The binder covered a strand surface and the C-terminal tail of its target, the molybdopterin synthase sulfur carrier subunit from Actinomycetota.

Target sequence: MQISYYAGAADAAGLETEQLDADQLTVTELIGMLGTLHDGLAPVLTRCSLLVDGQRVDDPEELISAGSRIDVLPPFAGG

Starting binder, a 91-residue minibinder: DERRRRFARFLAEFKNLEEQAEELAILFKQIDEEEAAKKFERIAYIAKFIIKEIEQIRDDISEKDLEILAKLLEELKKQMERVFEEYKEQQ

Here is the predicted structure of the unmutated complex.
């Protein structure tokens, strides 16, 4: 999997892009793995938007292929 | 009112970037460069997603949100350039 982090998500992760050597994962499993890999990312990750191959995914049970491209976008606060 | 002007400017810039990425995806597909075309399509979708998100908070946009938009725009422009550089290296 190729992971790209944007704006505050990149700051929290400590890098802009990484290659993740992982088998097929659920959305929940991916979020857990990324939060474990990057301590700074874990607090904010559940509020980020996750795009898989250019499509937003919100279903915690959705399967993500090992060859997928993941984009992690920061939350907007409003106000 | 100043925030609304800055918001409108960012919205226009993301729309232009989406259009540019869509056009480049078409052009690269025409020259049989499917990998580059797919990368431009992904960038266009990201821009489209951002447009949808910020339209939902148009009346509540904060200074922090505007700084996030400035950074996202910079990052997407860098990705556009990276796709082009990768293509040139393959030649």
């Amino acid at each position: 999997m190729q992971i790209s982090y944007y704006a505050g998500a990149a700051d929290a992760a400590g890098l802009e892009t990484e290659q993740l050597d992982a088998d097929q994962l659920t959305v929940t499993e991916l979020i857990g793995m990324l939060g474990t890999l990057h301590d700074g990312l874990a607090p904010v990750l559940t509020r980020c938007s996750l795009l898989v191959d250019g499509q937003r995914v919100d279903d915690p049970e959705e399967l993500i292929s090992a060859g997928s491209r993941i984009d992690v976008l920061p939350p907007f606060a409003g106000g | 009112d100043e925030r609304r002007r800055r918001f409108a400017r960012f919205l226009a810039e993301f729309k232009n970037l989406e259009e540019q990425a869509e056009e480049l995806a078409i052009l690269f597909k025409q020259i049989d460069e499917e990998e580059a075309a797919k990368k431009f399509e992904r960038i266009a979708y990201i821009a489209k997603f951002i447009i949808k998100e910020i339209e939902q908070i148009r009346d509540d946009i904060s200074e922090k949100d505007l700084e996030i938009l400035a950074k996202l725009l910079e990052e997407l422009k860098k990705q556009m350039e990276r796709v082009f550089e990768e293509y040139k290296e393959q030649q």

Binder helix 2 lay across target Leu51, Asp71 and Leu73, while helix 3 ran past target Tyr6 and Ala7. Both helices met Phe76 in the target's tail, which ends in Ala77, Gly78 and Gly79.

All structures and binding effects were computed, and none was tested experimentally. Each mutant of the binder was compared with the parent sequence, the best design up to that point.

## Mutant 1: position 80

The computed effect of Met80 to Leu was flat for binding. Neither side chain at this helix 3 position made steady contact with the target, and the parent sequence was retained.

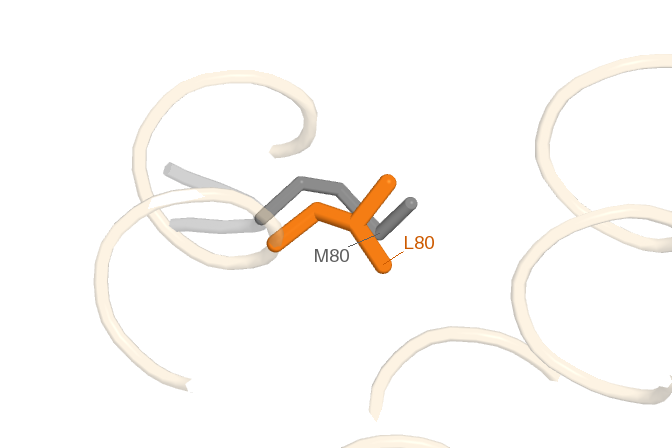
Met80 to Leu, with the old side chain gray and the new one orange; target residues, blue in these close-ups, are too distant to appear. The close-ups each come from a single predicted structure, whose polar contacts are dashed; the description keeps to bonds found in a majority of the models.

## Mutant 2: position 72

Leu72 to Gln was predicted to reduce affinity sharply. From helix 3, the leucine had packed against target Tyr6, Ala7, Pro74 and Phe76; with glutamine, no reliable complex emerged. A polar amide probably suited this hydrophobic patch poorly.

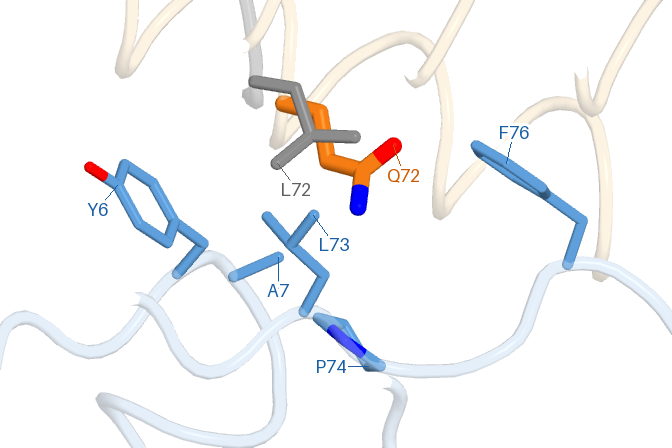
Leu72 to Gln beside target Tyr6, Ala7, Pro74 and Phe76.

## Mutant 3: position 65

Once Asp65 was changed to Glu, the modelled interaction was severely undermined. This helix 3 aspartate had packed on target Phe76 and hydrogen-bonded to the backbone of Ala77 and Gly78, residues that glutamate only grazed. Binder Ile57 also lost target Phe76, and binder Asp60 its backbone bond to Gly79. The charge was unchanged, so the extra methylene probably misplaced the carboxylate.

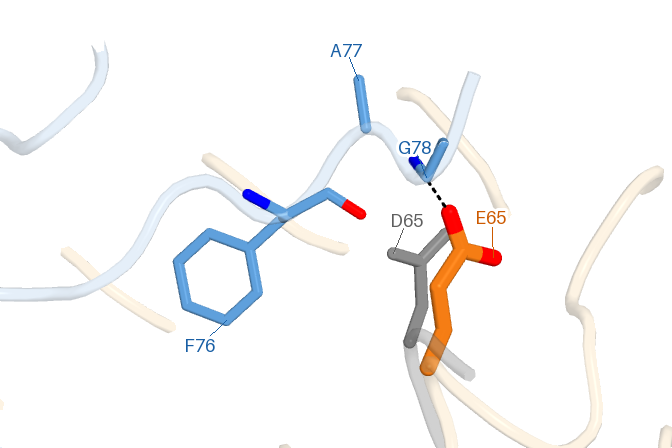
Asp65 to Glu beside target Phe76, Ala77 and Gly78.

## Mutant 4: positions 52, 69 and 72

Lys52 to Asn, Leu69 to Thr and Leu72 to Gln were together computed to be strongly negative for binding. Binder Lys52 had made no steady contact, but both leucines had packed on target Phe76. The mutant could not be placed with confidence. Gln72 alone had done the same, so the other substitutions could not be judged.

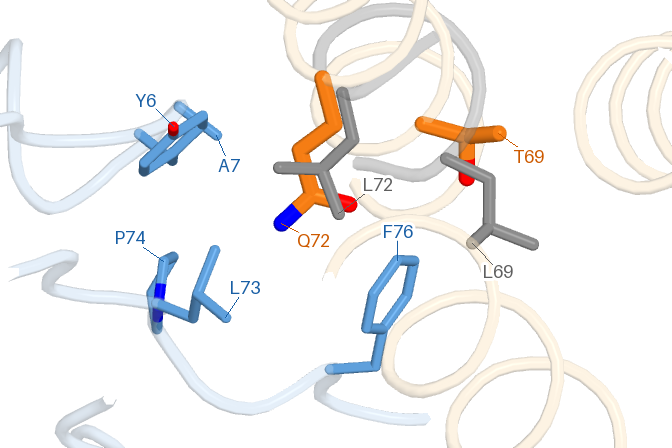
Leu72 to Gln and Leu69 to Thr near target Tyr6, Pro74 and Phe76.

## Mutant 5: positions 50, 65 and 76

Ile50 to Val, Asp65 to Glu and Leu76 to Ile were predicted to lower affinity greatly. Binder position 50 had no steady contact either way, and position 76 lost a faint touch on target Tyr6. Glu65 bonded to target Ala77 but lost Phe76 and Gly78. That substitution could have explained the decline, though the others may have contributed.

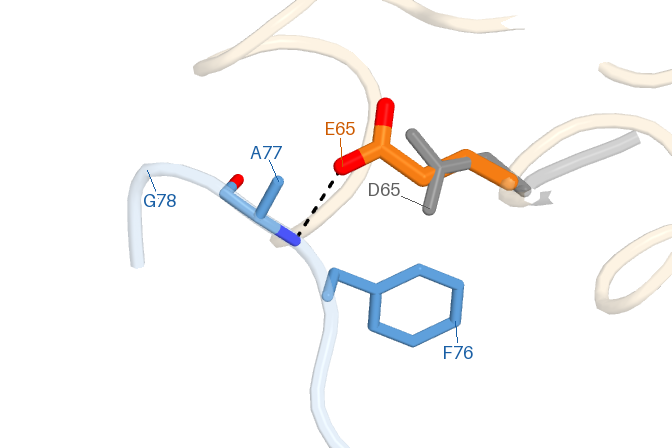
Asp65 to Glu near target Phe76, Ala77 and Gly78.

## Mutant 6: positions 60, 65 and 72

With Asp60 to Thr, Asp65 to Glu and Leu72 to Gln, the modelled interaction was much weakened. The original residues had all touched the target's tail, whereas the mutant had no dependable bound arrangement. Two of the substitutions had already been costly alone, obscuring any effect of Thr60.

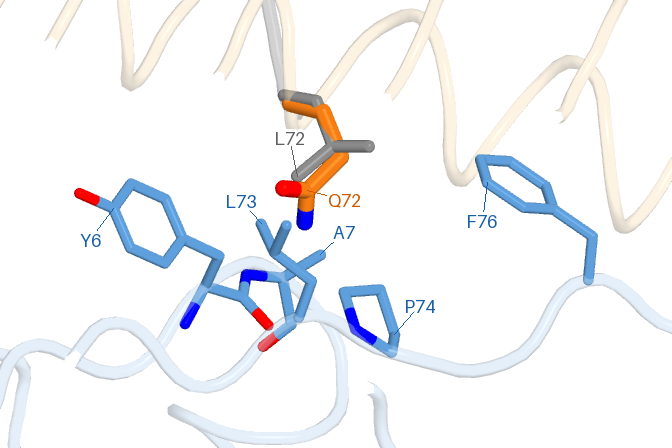
Leu72 to Gln near target Tyr6 and Phe76, with the mutant laid onto the earlier design's pose.

## Mutant 7: position 60

Asp60 to Thr alone was computed to be neutral for binding. In the loop between helices 2 and 3, aspartate had packed on target Gly79 and made a backbone-to-backbone hydrogen bond with it. Threonine merely brushed Gly78. The bond therefore seemed dispensable, and its loss an unlikely explanation for the cost of Glu65.

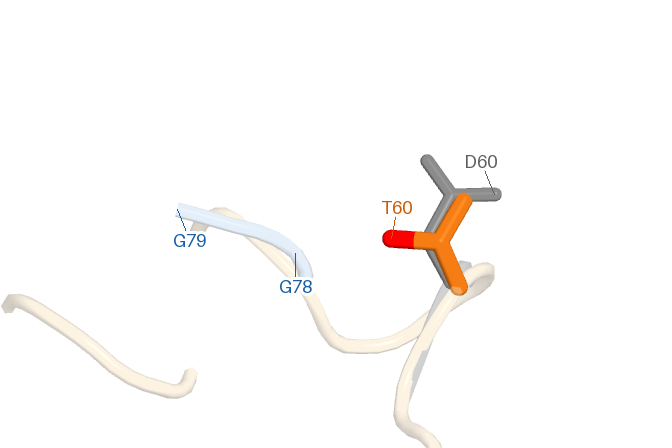
Asp60 to Thr beside target Gly78 and Gly79.

## Mutant 8: position 72

Leu72 to Phe was predicted to cut affinity substantially. The ring kept leucine's partners and added target Leu73, but binder Ile46 lost Leu73, binder Phe49 lost target Leu51, and binder Glu75 came near the like-charged target Glu16. The bulkier side chain may have disturbed the seating of helix 2. Hydrophobicity alone was apparently insufficient here.

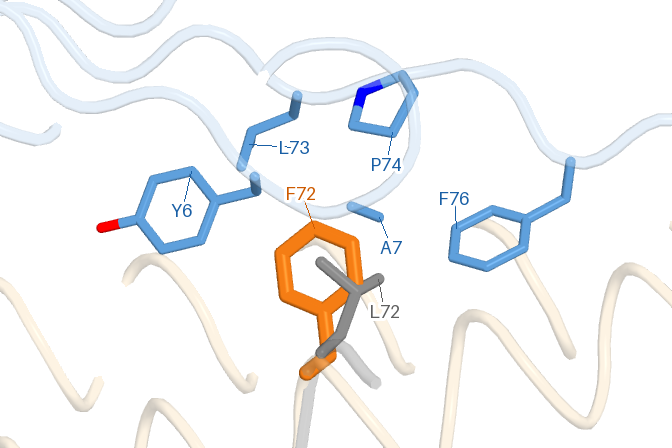
Leu72 to Phe among target Tyr6, Ala7, Leu73, Pro74 and Phe76.

## Mutant 9: position 45

Once Tyr45 was replaced by Gly, the modelled interaction was strengthened, and this mutant became the parent sequence. The helix 2 tyrosine had packed on target Gly54; glycine scarcely touched Gly54 or Leu51. Binder Ile46 gained packing on target Leu51, so removing the ring perhaps let the helix settle closer. However, helix 3 lost some contacts with target Tyr6, Ala7 and Pro74, and binder Glu75 approached target Glu16, so the contacts explained the gain only partly.

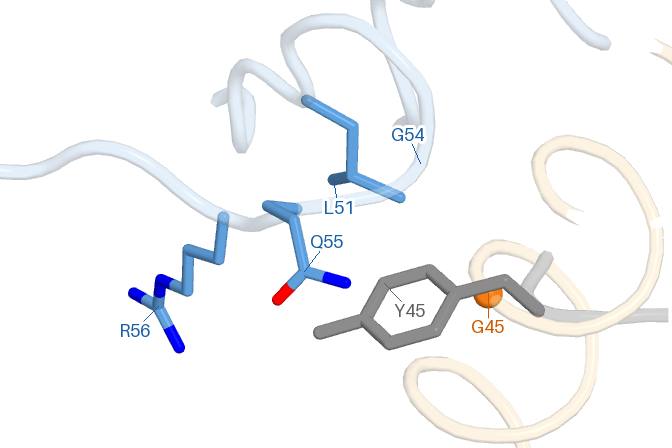
Tyr45 to Gly beside target Leu51, Gly54, Gln55 and Arg56.

## Mutant 10: position 65

On the new parent sequence, Asp65 to Glu was computed to be negative for binding, though less severely than before. Glutamate reached target Ala77 but gave up the Phe76 packing and the Gly78 hydrogen bond, again suggesting that the shorter side chain fitted the tail better.

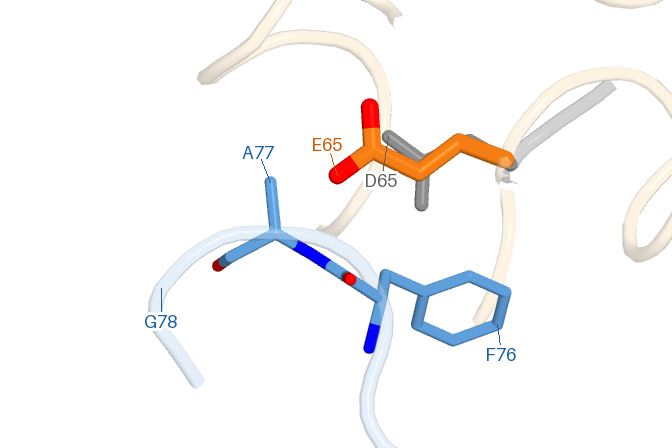
Asp65 to Glu alongside target Phe76, Ala77 and Gly78.

## Mutant 11: position 60

Asp60 to Thr was predicted to preserve affinity. This time the backbone bond to target Gly79 survived, and binder Ile57 gained packing on target Gly78. A bond between backbones needs no particular side chain, which was consistent with this tolerance.

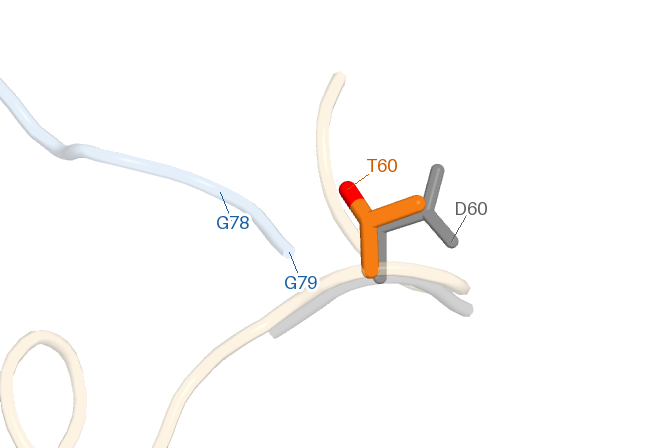
Asp60 to Thr near target Gly78 and Gly79.

## Mutant 12: position 49

After Phe49 was changed to Val, the modelled interaction stayed about as strong as in the parent sequence. On helix 2, valine kept target Leu51 and Leu73 but no longer reached Ser49 or Arg56. Binder Glu53 gained a hydrogen bond to target Ser49, possibly compensating. The substitution was not carried forward.

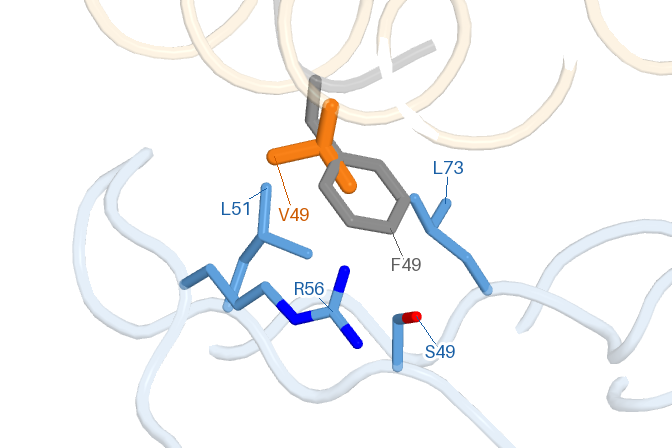
Phe49 to Val beside target Ser49, Leu51, Arg56 and Leu73.

## Mutant 13: position 53

Glu53 to Trp was computed to be highly unfavorable for binding. Tryptophan still packed on target Phe76 from helix 2, but the salt bridge to target Arg56 vanished, and binder Ile54 lost Phe76. Both the missing charge and the added bulk could have been responsible.

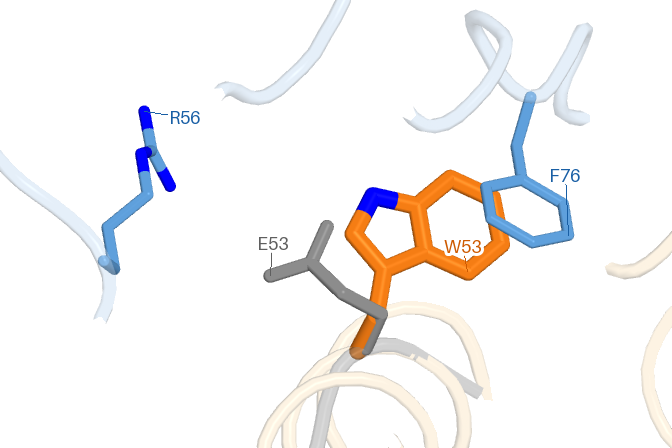
Glu53 to Trp beside target Arg56 and Phe76.

## Mutant 14: positions 58, 65 and 85

Arg58 to Glu, Asp65 to Glu and Glu85 to Arg were predicted to reduce affinity. Neither charge reversal, in the loop or helix 3, involved a steady target contact. Glu65 made only glancing contact with the target's tail, and the decline resembled that with Glu65 alone on this parent sequence.

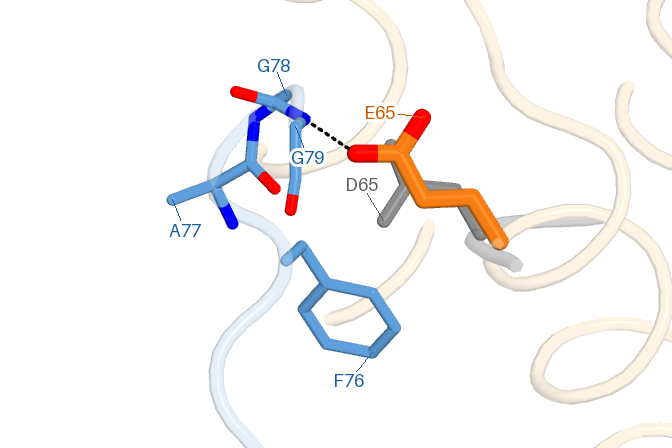
Asp65 to Glu beside target Phe76, Ala77, Gly78 and Gly79.

## Mutant 15: position 60

With Asp60 to Ser, the modelled interaction was preserved. Serine kept the backbone bond to target Gly79 and added packing on Gly78. As with threonine, the loop apparently had no need of a negative charge here.

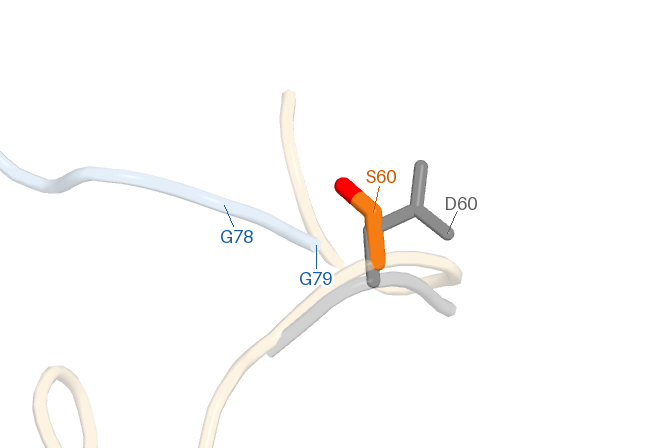
Asp60 to Ser beside target Gly78 and Gly79.

## Mutant 16: position 57

Ile57 to Leu left computed binding essentially unchanged. At the end of helix 2, leucine packed on target Phe76 and Gly78, which isoleucine had only skimmed in the parent sequence. The added contact brought no evident benefit, and isoleucine stayed.

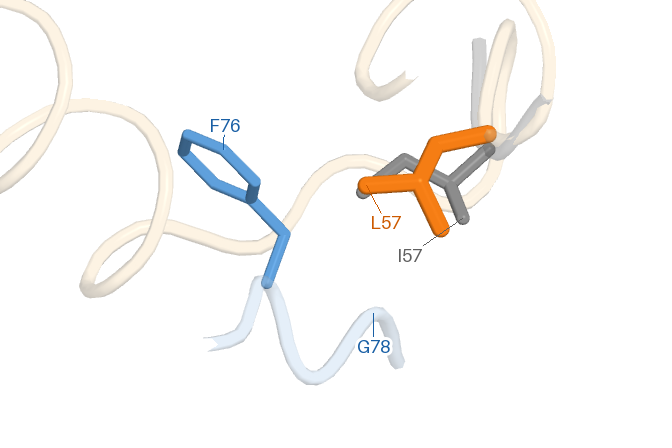
Ile57 to Leu beside target Phe76 and Gly78.

## Mutant 17: positions 23, 39 and 75

Glu23 to Arg, Lys39 to Ile and Glu75 to Gln were together predicted to enhance affinity, and all were kept. Position 23, on helix 1, had no steady target contact. On helix 2, Ile39 packed on target Arg69 where lysine had brought a like charge, and binder Glu35 gained a salt bridge to that arginine. On helix 3, Gln75 kept the packing on target Tyr6, removed the negative charge near Glu16, and hydrogen-bonded to the backbone of Tyr5 and Ala7. Reduced repulsion and new bonds were plausible causes, but no substitution was tested alone.

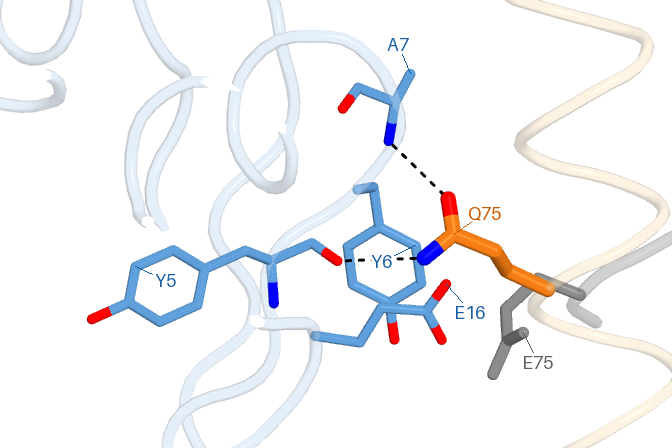
Glu75 to Gln beside target Tyr5, Tyr6, Ala7 and Glu16.

## The final design and its target

The best design overall was mutant 17, carrying Glu23 to Arg, Lys39 to Ile, Tyr45 to Gly and Glu75 to Gln. Its interface was modelled with confidence, and its predicted binding was far better than that of the starting binder.

Final sequence: DERRRRFARFLAEFKNLEEQAERLAILFKQIDEEEAAKIFERIAGIAKFIIKEIEQIRDDISEKDLEILAKLLEQLKKQMERVFEEYKEQQ

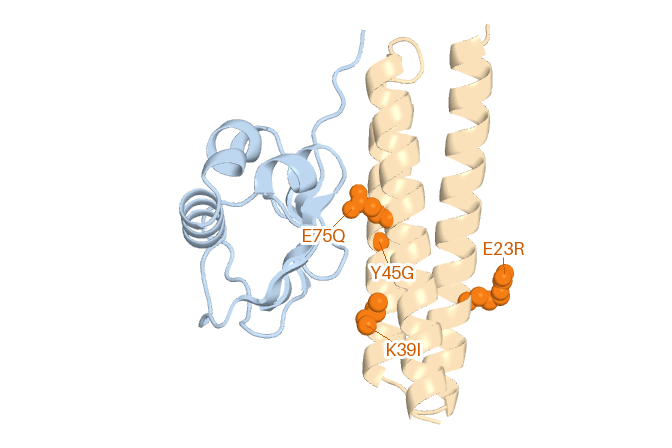
The final complex, with the target pale blue, the binder pale orange and side chains differing from the start as orange spheres.

The predictions favored a close hydrophobic fit around target Phe76, supplied by binder Ile54, Ile57, Ile68, Leu69 and Leu72, with Ile46, Phe49 and Ile50 covering target Leu51 and Leu73. The clearest preferences were for leucine at binder position 72, short aspartate at 65 to bond with the tail's backbone, and glutamate at 53 opposite target Arg56. Binder Arg42 also paired with target Asp71, but was never varied.

The models further preferred glycine to tyrosine at binder position 45 and, as part of a combined change, uncharged residues at 39 and 75, facing target Arg69 and Glu16. Binder positions 49, 57, 60 and 80 tolerated the alternatives tried. The predicted things to avoid were a polar or bulkier residue at 72, a longer acid at 65, and a large uncharged ring at 53.